Shaping an antibody against a ParE-like toxin

The starting design is an antibody Fv modelled against a largely helical patch of a ParE-like toxin domain protein, from a type II toxin-antitoxin system of Petrotogaceae. Every structure and binding effect here is computed, and nothing has been measured.

Target: MGEFSSKTIKELISLINEETSSNSLKLFKNDVKKLKDRNLLLKIFSAVREIKIDYSVGDLKTGDLCGVRTVKINYNNVAYRIAYYVDKPILDSEKVNIMFIHVGSRGNFYKELRDYFRNQKSILKYINNKAI

Starting design: VH: EVQLQESGPGLVKPSETLSLTCTVSGDSKSSLIWNWIRQPPGRALEWMGYITGSGRTSYSLSLRSRITISRDTSKNQYSLRLSSVTAADTAMYYCALTVLRIGVPLYWGQGTTVTVSS VL: DIVLTQSPSSLSASVGDRVTITCRASESVSRFGDLYLHWFQQKPGKAPKLLIYLGFHLQSGVPSRFSGSGSGTDFTLTISSLQPEDFATYYCQQFSSRSLTFGQGTKLEIK

The predicted pose of the binder on its target:
């Protein structure tokens, strides 16, 4: 069902790009494209909508992932997680950028996230020092 | 088991600022958005605005130039300031908590009446 | 902002009657497979009470004579057999990512 999946993904990406400044890293975009389950995609983008409304819904991580936030989604007895970070490039502004990093199942989620950052150390350093 | 209580002056003079506080008690595992909703006598409910857990606000278009909603997380309180009030701002004022996932104001205070009169 | 228009503005009915109240949204309230349209009951001097959420789900503690139905823009609240305690004003409510709005209300009077 490539045509169906493609149409659904386009609709969901459009909702991510609404008024609230938000973007997706290449890893997140690739993660979404690999998901074929329509109902899982709906739950993922419902969670994306919640994050865009209130970014504090995600747990702020510590340690090597400091500045990364995660939310959990339960679907068919599998736990999925979305990783994102919040960037505030203008200190005294109300404006923030929400950057979606990764979505995956709990079993591999943190390993995949850390593997990504092993190859993107400048992004992780920025998140550790600047993300809120 | 979440409970809300509005507090503040019941009488405000025209052109002055209406100021109310909502005190929240009890626990919720759901993510909540913190609203102010008002109702003029005999009239419909009017959403005024909200503040989120991250401190972001959204205000109704009609009130945007006059309204400020803020939180004091150390006291589990949030407040409403509405400037330059007129008789049209006379209403029952409610604080209410919206369950973010559903988008429904599930928890309401009892309301407090504010009269704008000289 | 999404405008919600309720119909009728008021009505009178007898105990035992079937009552139907409608709510029309100026644009779709469907998001990611859910209907972000809710129904409230408000009695004089009291805060509103949730009856139906997400179009058709009955809130805990609400009698089963209340039901909701509808689609992206047109919604209906039904009371299948009106009781004396059901006189009240009824509101529909929507939530978008930036705003929350109520319909103008429907006042139900019991004959």
């Amino acid at each position: 069902m490539g045509e169906f999946s493609s149409k659904t993904i386009k609709e969901l990406i459009s909702l991510i790009n609404e008024e609230t400044s938000s973007n997706s890293l290449k890893l997140f975009k690739n993660d979404v494209k690999k998901l074929k389950d329509r109902n899982l995609l709906l739950k993922i983008f419902s969670a994306v909508r919640e994050i865009k409304i209130d970014y504090s819904v995600g747990d702020l991580k510590t340690g090597d992932l400091c500045g990364v936030r995660t939310v959990k989604i339960n679907y068919n007895n599998v736990a999925y997680r979305i990783a994102y970070y919040v960037d505030k490039p203008i200190l005294d502004s109300e404006k923030v950028n929400i950057m979606f990093i990764h979505v995956g199942s709990r079993g591999n989620f943190y390993k995949e996230l850390r593997d990504y950052f092993r190859n993107q150390k400048s992004i992780l350093k920025y998140i550790n020092n600047k993300a809120i | 088991e979440v409970q809300l209580q509005e507090s503040g002056p019941g009488l405000v003079k025209p052109s002055e600022t209406l100021s109310l506080t909502c005190t929240v008690s009890g626990d919720s595992k759901s993510s909540l958005i913190w609203n102010w909703i008002r109702q003029p006598p005999g009239r419909a409910l009017e959403w005024m605005g909200y503040i989120t857990g991250s401190g972001r606000t959204s205000y109704s278009l009609s009130l945007r130039s006059r309204i400020t909603i803020s939180r004091d997380t150390s006291k589990n309180q949030y407040s409403l300031r509405l400037s330059s009030v007129t008789a049209a701002d006379t209403a029952m004022y409610y604080c209410a908590l919206t369950v973010l996932r559903i988008g429904v104001p599930l928890y309401w205070g009892q309301g407090t009446t504010v009269t704008v009169s000289s | 902002d999404i405008v919600l228009t309720q119909s009728p503005s008021s009505l009178s009915a007898s105990v035992g009657d079937r009552v139907t109240i409608t709510c029309r949204a100026s644009e779709s309230v469907s998001r990611f497979g859910d209907l972000y349209l809710h129904w409230f009951q408000q009695k004089p001097g009291k805060a509103p009470k949730l009856l139906i959420y997400l179009g058709f789900h009955l809130q805990s503690g609400v009698p089963s004579r209340f039901s909701g139905s509808g689609s992206g823009t047109d919604f209906t609240l039904t009371i299948s057999s009106l009781q004396p305690e059901d006189f009240a004003t009824y509101y529909c409510q929507q939530f978008s990512s930036r705003s929350l709005t109520f319909g103008q209300g429907t006042k139900l009077e019991i004959k």

Residues are numbered sequentially along each chain. In CDR-H2, VH T52, G53 and S54 gather around target D54, while VH R56 hydrogen bonds to target T20 and the backbone of K52. In CDR-H3, VH L100 rests on target E50 and I53, and VH R101 forms a salt bridge with that glutamate.

VL F32 lies among target L12, L15, F45, S46 and R49. VL Y36 and F95 also meet target R49, and VL R98 pairs with target E19. Each mutant is compared with its parent, the best design so far.

Problem: What does VH R56K + VL S97V do?

Solution: Predicted binding is far weaker, and the mutant cannot be placed reliably. Lysine may not reproduce the hydrogen bonds of VH R56, but the valine at VL 97, where serine only grazed the target, could also be responsible.

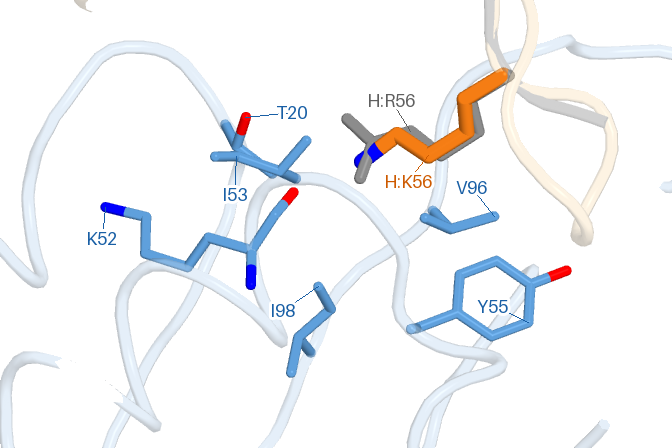
VH R56K overlaid on the parent's pose near target T20, K52 and Y55, with the old side chain gray, the new one orange and target residues blue. Each close-up shows one of several predicted models, with close polar atoms joined by dashes; the text counts only contacts that most of the models share.

Problem: How does VH S31Y + VH R56L + VL F32W fare?

Solution: It is a large predicted loss, with no dependable binding orientation. Leucine cannot make arginine's side-chain hydrogen bonds, tryptophan may crowd the hydrophobic patch around target F45, and tyrosine adds bulk near target V57. Their effects cannot be separated.

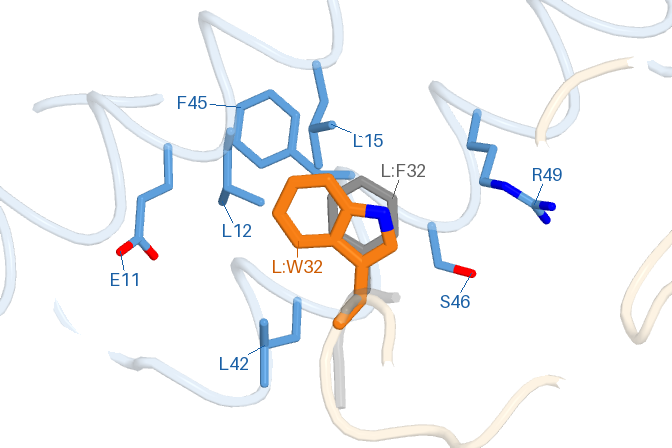
VL F32W overlaid on the parent's pose, with target L12, L15 and F45.

Problem: What about VH T52R + VL F95I + VL S97Y?

Solution: This is predicted to impair binding severely, and its placement is uncertain. All three original residues lay against or near target I53, so adding two large side chains and removing a ring may disrupt the fit there.

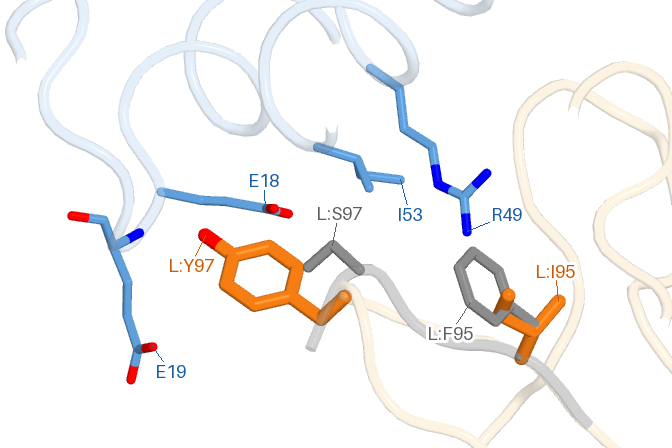
VL S97Y and F95I overlaid on the parent's pose, with target E18, R49 and I53.

Problem: What follows from VH T52V + VH G53N + VH S54A?

Solution: Predicted binding is stronger, and this mutant becomes the parent. VH V52 stays against target D54, and VH N53 and A54 keep their backbone hydrogen bonds to it. Alanine gives up serine's other bonds to target D54 and S56, while asparagine adds one to S56. The loop may fit better this way, though no single replacement can take the credit.

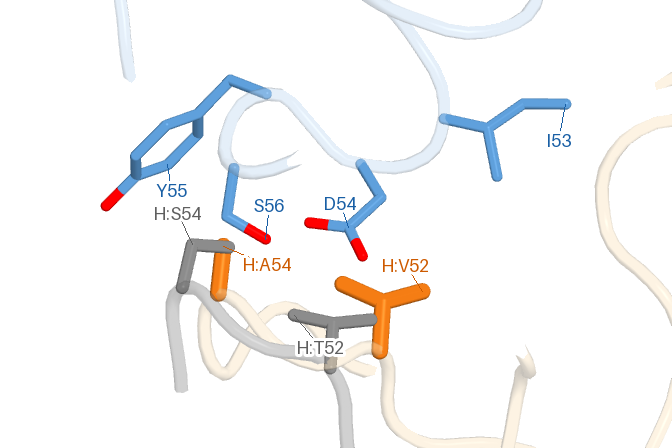
VH S54A and T52V beside target I53, D54, Y55 and S56.

Problem: How does VH G103L + VL R98Y compare?

Solution: The pair is predicted to be harmful. VH L103 reaches target I53, where glycine had no stable contact, and VL Y98 trades the salt bridge to target E19 for contact with K52 and I53. The antibody shifts and VL F95 leaves target I53, suggesting crowding around that residue.

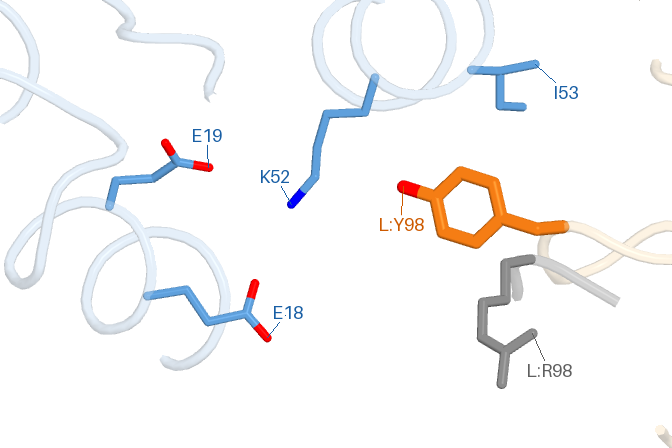
VL R98Y with target E19, K52 and I53.

Problem: What does VL R31K do alone?

Solution: Predicted binding is about the same, and the parent stays. The arginine leaned on target R49, whereas lysine finds no lasting partner, so that contact appears dispensable.

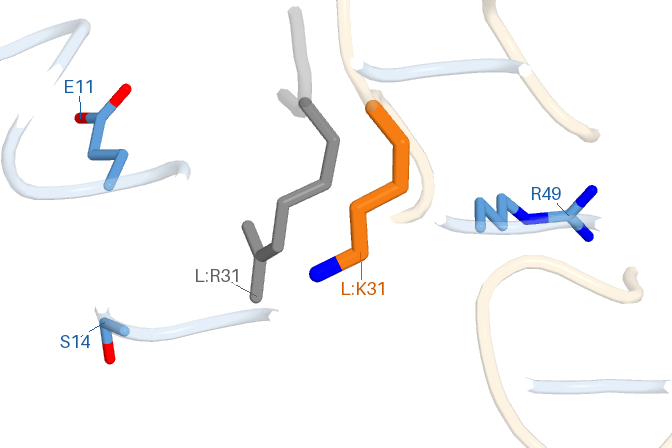
VL R31K with target E11, S14 and R49.

Problem: And VH L100V + VL R31K + VL R98D?

Solution: The result is a large predicted loss. The antibody shifts, although VH V100 still meets target I53. VL D98 loses the salt bridge to target E19 and may repel it. Since VL R31K alone looked harmless, the other replacements are the likelier causes.

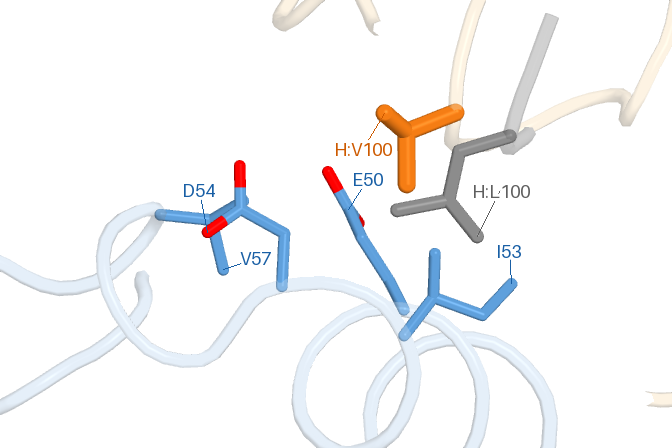
VH L100V with target E50, I53, D54 and V57.

Problem: What happens with VH L100M alone?

Solution: Predicted binding is much weaker. Leucine rested on target I53, and methionine additionally reaches E50, D54 and V57. The contacts do not explain the loss, though leucine's branched, less flexible shape may suit this helix better.

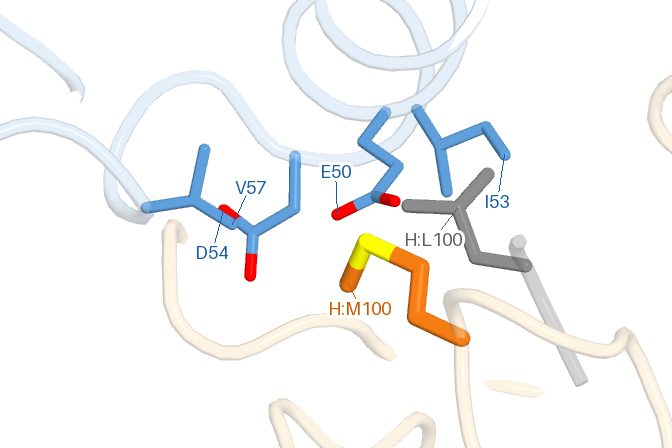
VH L100M with target E50, I53, D54 and V57.

Problem: How does VH S31F + VL F32V fare?

Solution: It is predicted to be very harmful, and no reliable complex emerges. Valine probably cannot cover target L12, L15, L42 and F45 as the ring of VL F32 did. The new bulk near target V57 may also contribute.

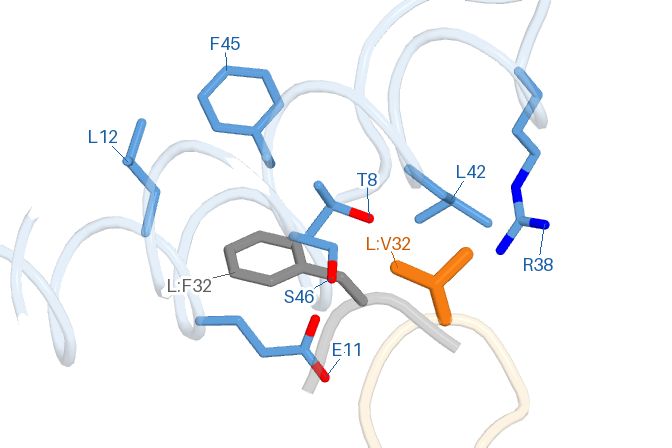
VL F32V overlaid on the parent's pose, with target L12, L42 and F45.

Problem: What does VL Y36F do?

Solution: It is predicted to improve binding and is carried forward. Both rings lie against target R49, so the hydroxyl seems unnecessary and may be costly to bury. Elsewhere, VH R56 moves from target I53 to bond with the K52 backbone and rest on Y55 and V96.

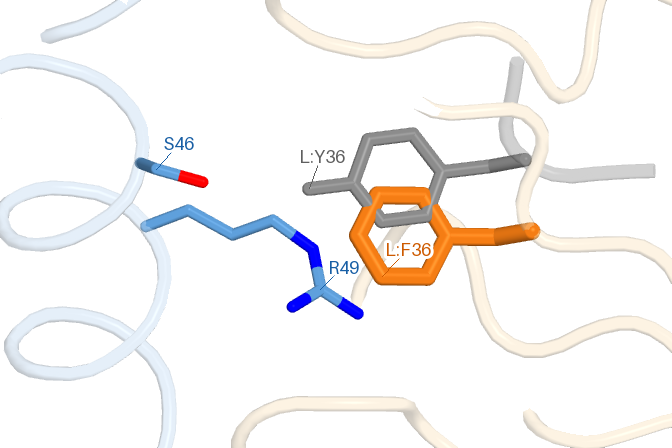
VL Y36F beside target S46 and R49.

Problem: What comes of VH L100T + VL F32L + VL G33E?

Solution: Predicted binding falls sharply, and the mutant's position is unresolved. Threonine offers target I53 less hydrophobic surface, leucine removes the ring beside target F45, and glutamate puts a charge near target L42. Any of these could matter.

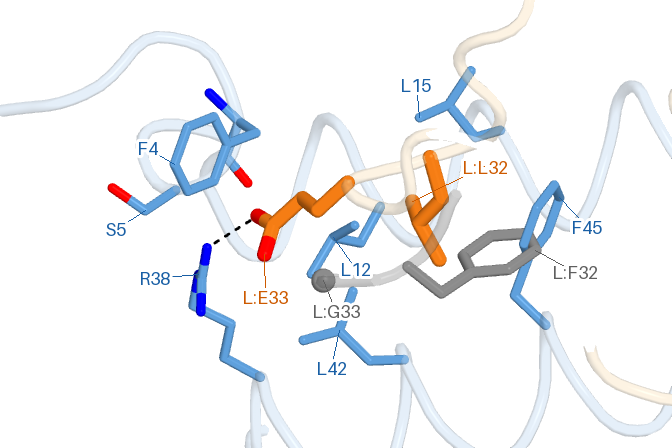
VL F32L and G33E with target L12, L15, L42 and F45.

Problem: What about VH S31A + VH R56Y?

Solution: This is a large predicted loss, without a trustworthy placement. VH S31 only brushed target V57, so suspicion falls mainly on tyrosine, which may fail to replace arginine's bond to the target K52 backbone.

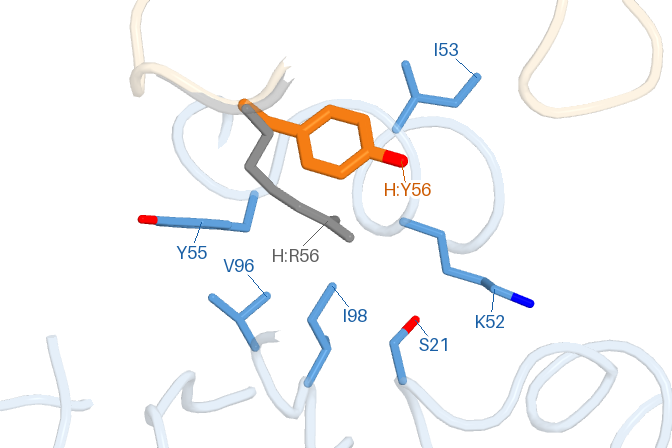
VH R56Y overlaid on the parent's pose, with target K52, Y55 and V96.

Problem: How does VH R56G + VL F36D compare?

Solution: It is predicted to impair binding greatly. Glycine loses the contacts with target K52, Y55 and V96, and aspartate fails to hold target R49 despite its opposite charge. The antibody shifts, taking VL F32 off target L12 and F45 and breaking the backbone bond between VL F95 and target R49.

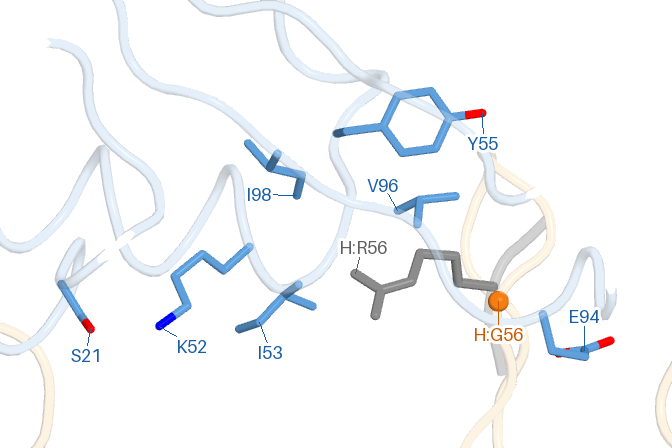
VH R56G with target K52, Y55 and V96.

Problem: What does VH S31M + VH A54H + VH R56K do?

Solution: Predicted binding is far weaker. Methionine gains contact with target V57, but histidine loses the backbone bond to target D54, and lysine merely skims target E94. The new contacts apparently cannot make up for those lost from CDR-H2.

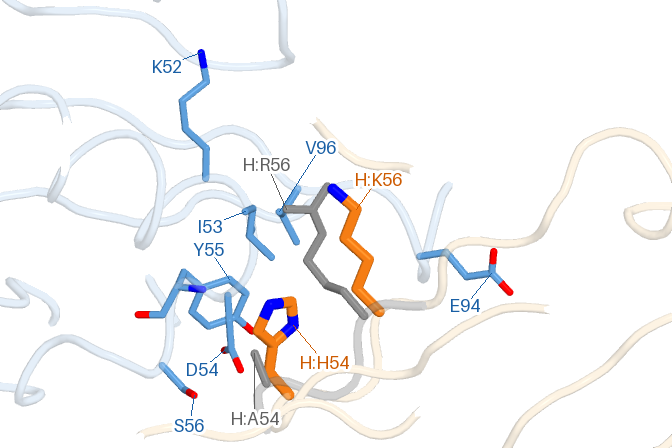
VH A54H and R56K with target K52, D54, Y55 and E94.

Problem: And VH V52N + VH N53K + VH R101K?

Solution: Together they are predicted to be very harmful, and the antibody sits differently. VH N52 bonds to target D54 and S56, but VH K53 loses its hold on both. VH K101 touches target E50 without the salt bridge, so keeping a charge need not keep an interaction.

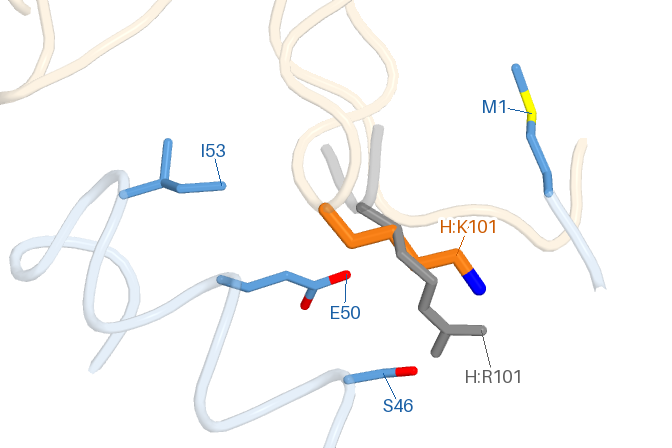
VH R101K with target S46, E50 and I53, the parent overlaid on the mutant's pose.

Problem: What follows from VH R56D + VH R101F?

Solution: A large predicted loss follows, with no settled binding orientation. Aspartate lacks arginine's reach and hydrogen bond donors for the target K52 backbone, and phenylalanine cannot form a salt bridge with target E50. Either could explain it.

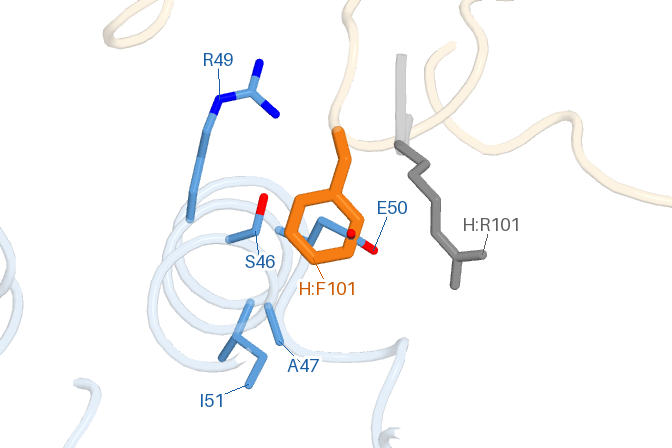
VH R101F overlaid on the parent's pose, with target S46, R49 and E50.

Problem: How does VH V99P + VL R98Y fare?

Solution: It is a predicted gain, and both replacements are kept. In this parent VL R98 only grazes target E19, K52 and I53, whereas tyrosine settles against the latter two. Neither residue at VH 99 makes a stable target contact, though proline may stiffen CDR-H3. The earlier loss with VL R98Y may therefore reflect its partner, VH G103L, or a parent that still had the salt bridge to lose.

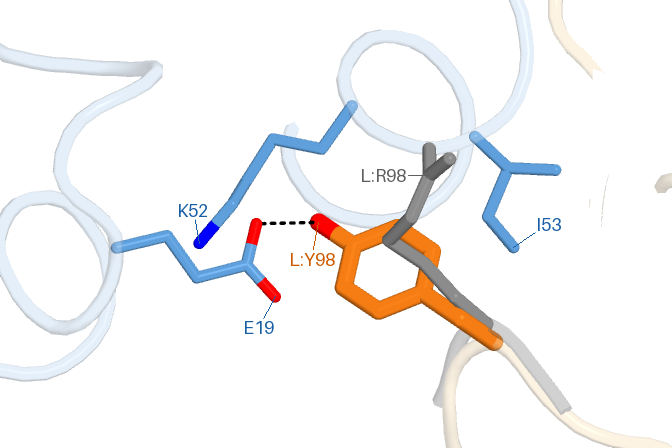
VL R98Y beside target E19, K52 and I53.

The best design carries VH T52V + VH G53N + VH S54A + VH V99P + VL Y36F + VL R98Y. Its predicted binding is far stronger than that of the starting design, and its interface is modelled with confidence.

Final design: VH: EVQLQESGPGLVKPSETLSLTCTVSGDSKSSLIWNWIRQPPGRALEWMGYIVNAGRTSYSLSLRSRITISRDTSKNQYSLRLSSVTAADTAMYYCALTPLRIGVPLYWGQGTTVTVSS VL: DIVLTQSPSSLSASVGDRVTITCRASESVSRFGDLFLHWFQQKPGKAPKLLIYLGFHLQSGVPSRFSGSGSGTDFTLTISSLQPEDFATYYCQQFSSYSLTFGQGTKLEIK

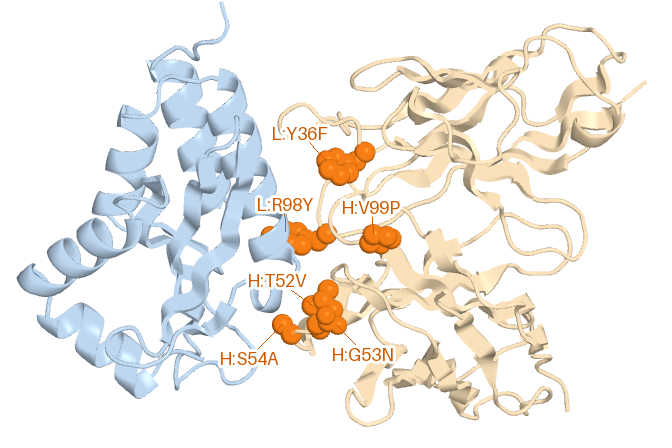
The final complex, with the target pale blue, the antibody pale orange and the side chains that differ from the start as orange spheres.

The predictions favor a CDR-H2 that holds target D54 through backbone hydrogen bonds, with valine, asparagine and alanine at VH 52 to 54. They favor arginine at VH 56 for target K52, Y55 and V96, and phenylalanine at VL 32 for target L12, L15 and F45. Every mutant altering either of those two positions is a large predicted loss, although neither was replaced alone. Along target R49 to I53, the preferred surface is leucine at VH 100, phenylalanine at VL 36 and 95, and tyrosine at VL 98 when accompanied by proline at VH 99.

The predictions argue against methionine at VH 100 and, less directly, against crowding target I53 or putting acidic side chains at VH 56, VL 36 or VL 98. On this surface, shape and well-placed hydrogen bonds appear to matter more than touching additional residues.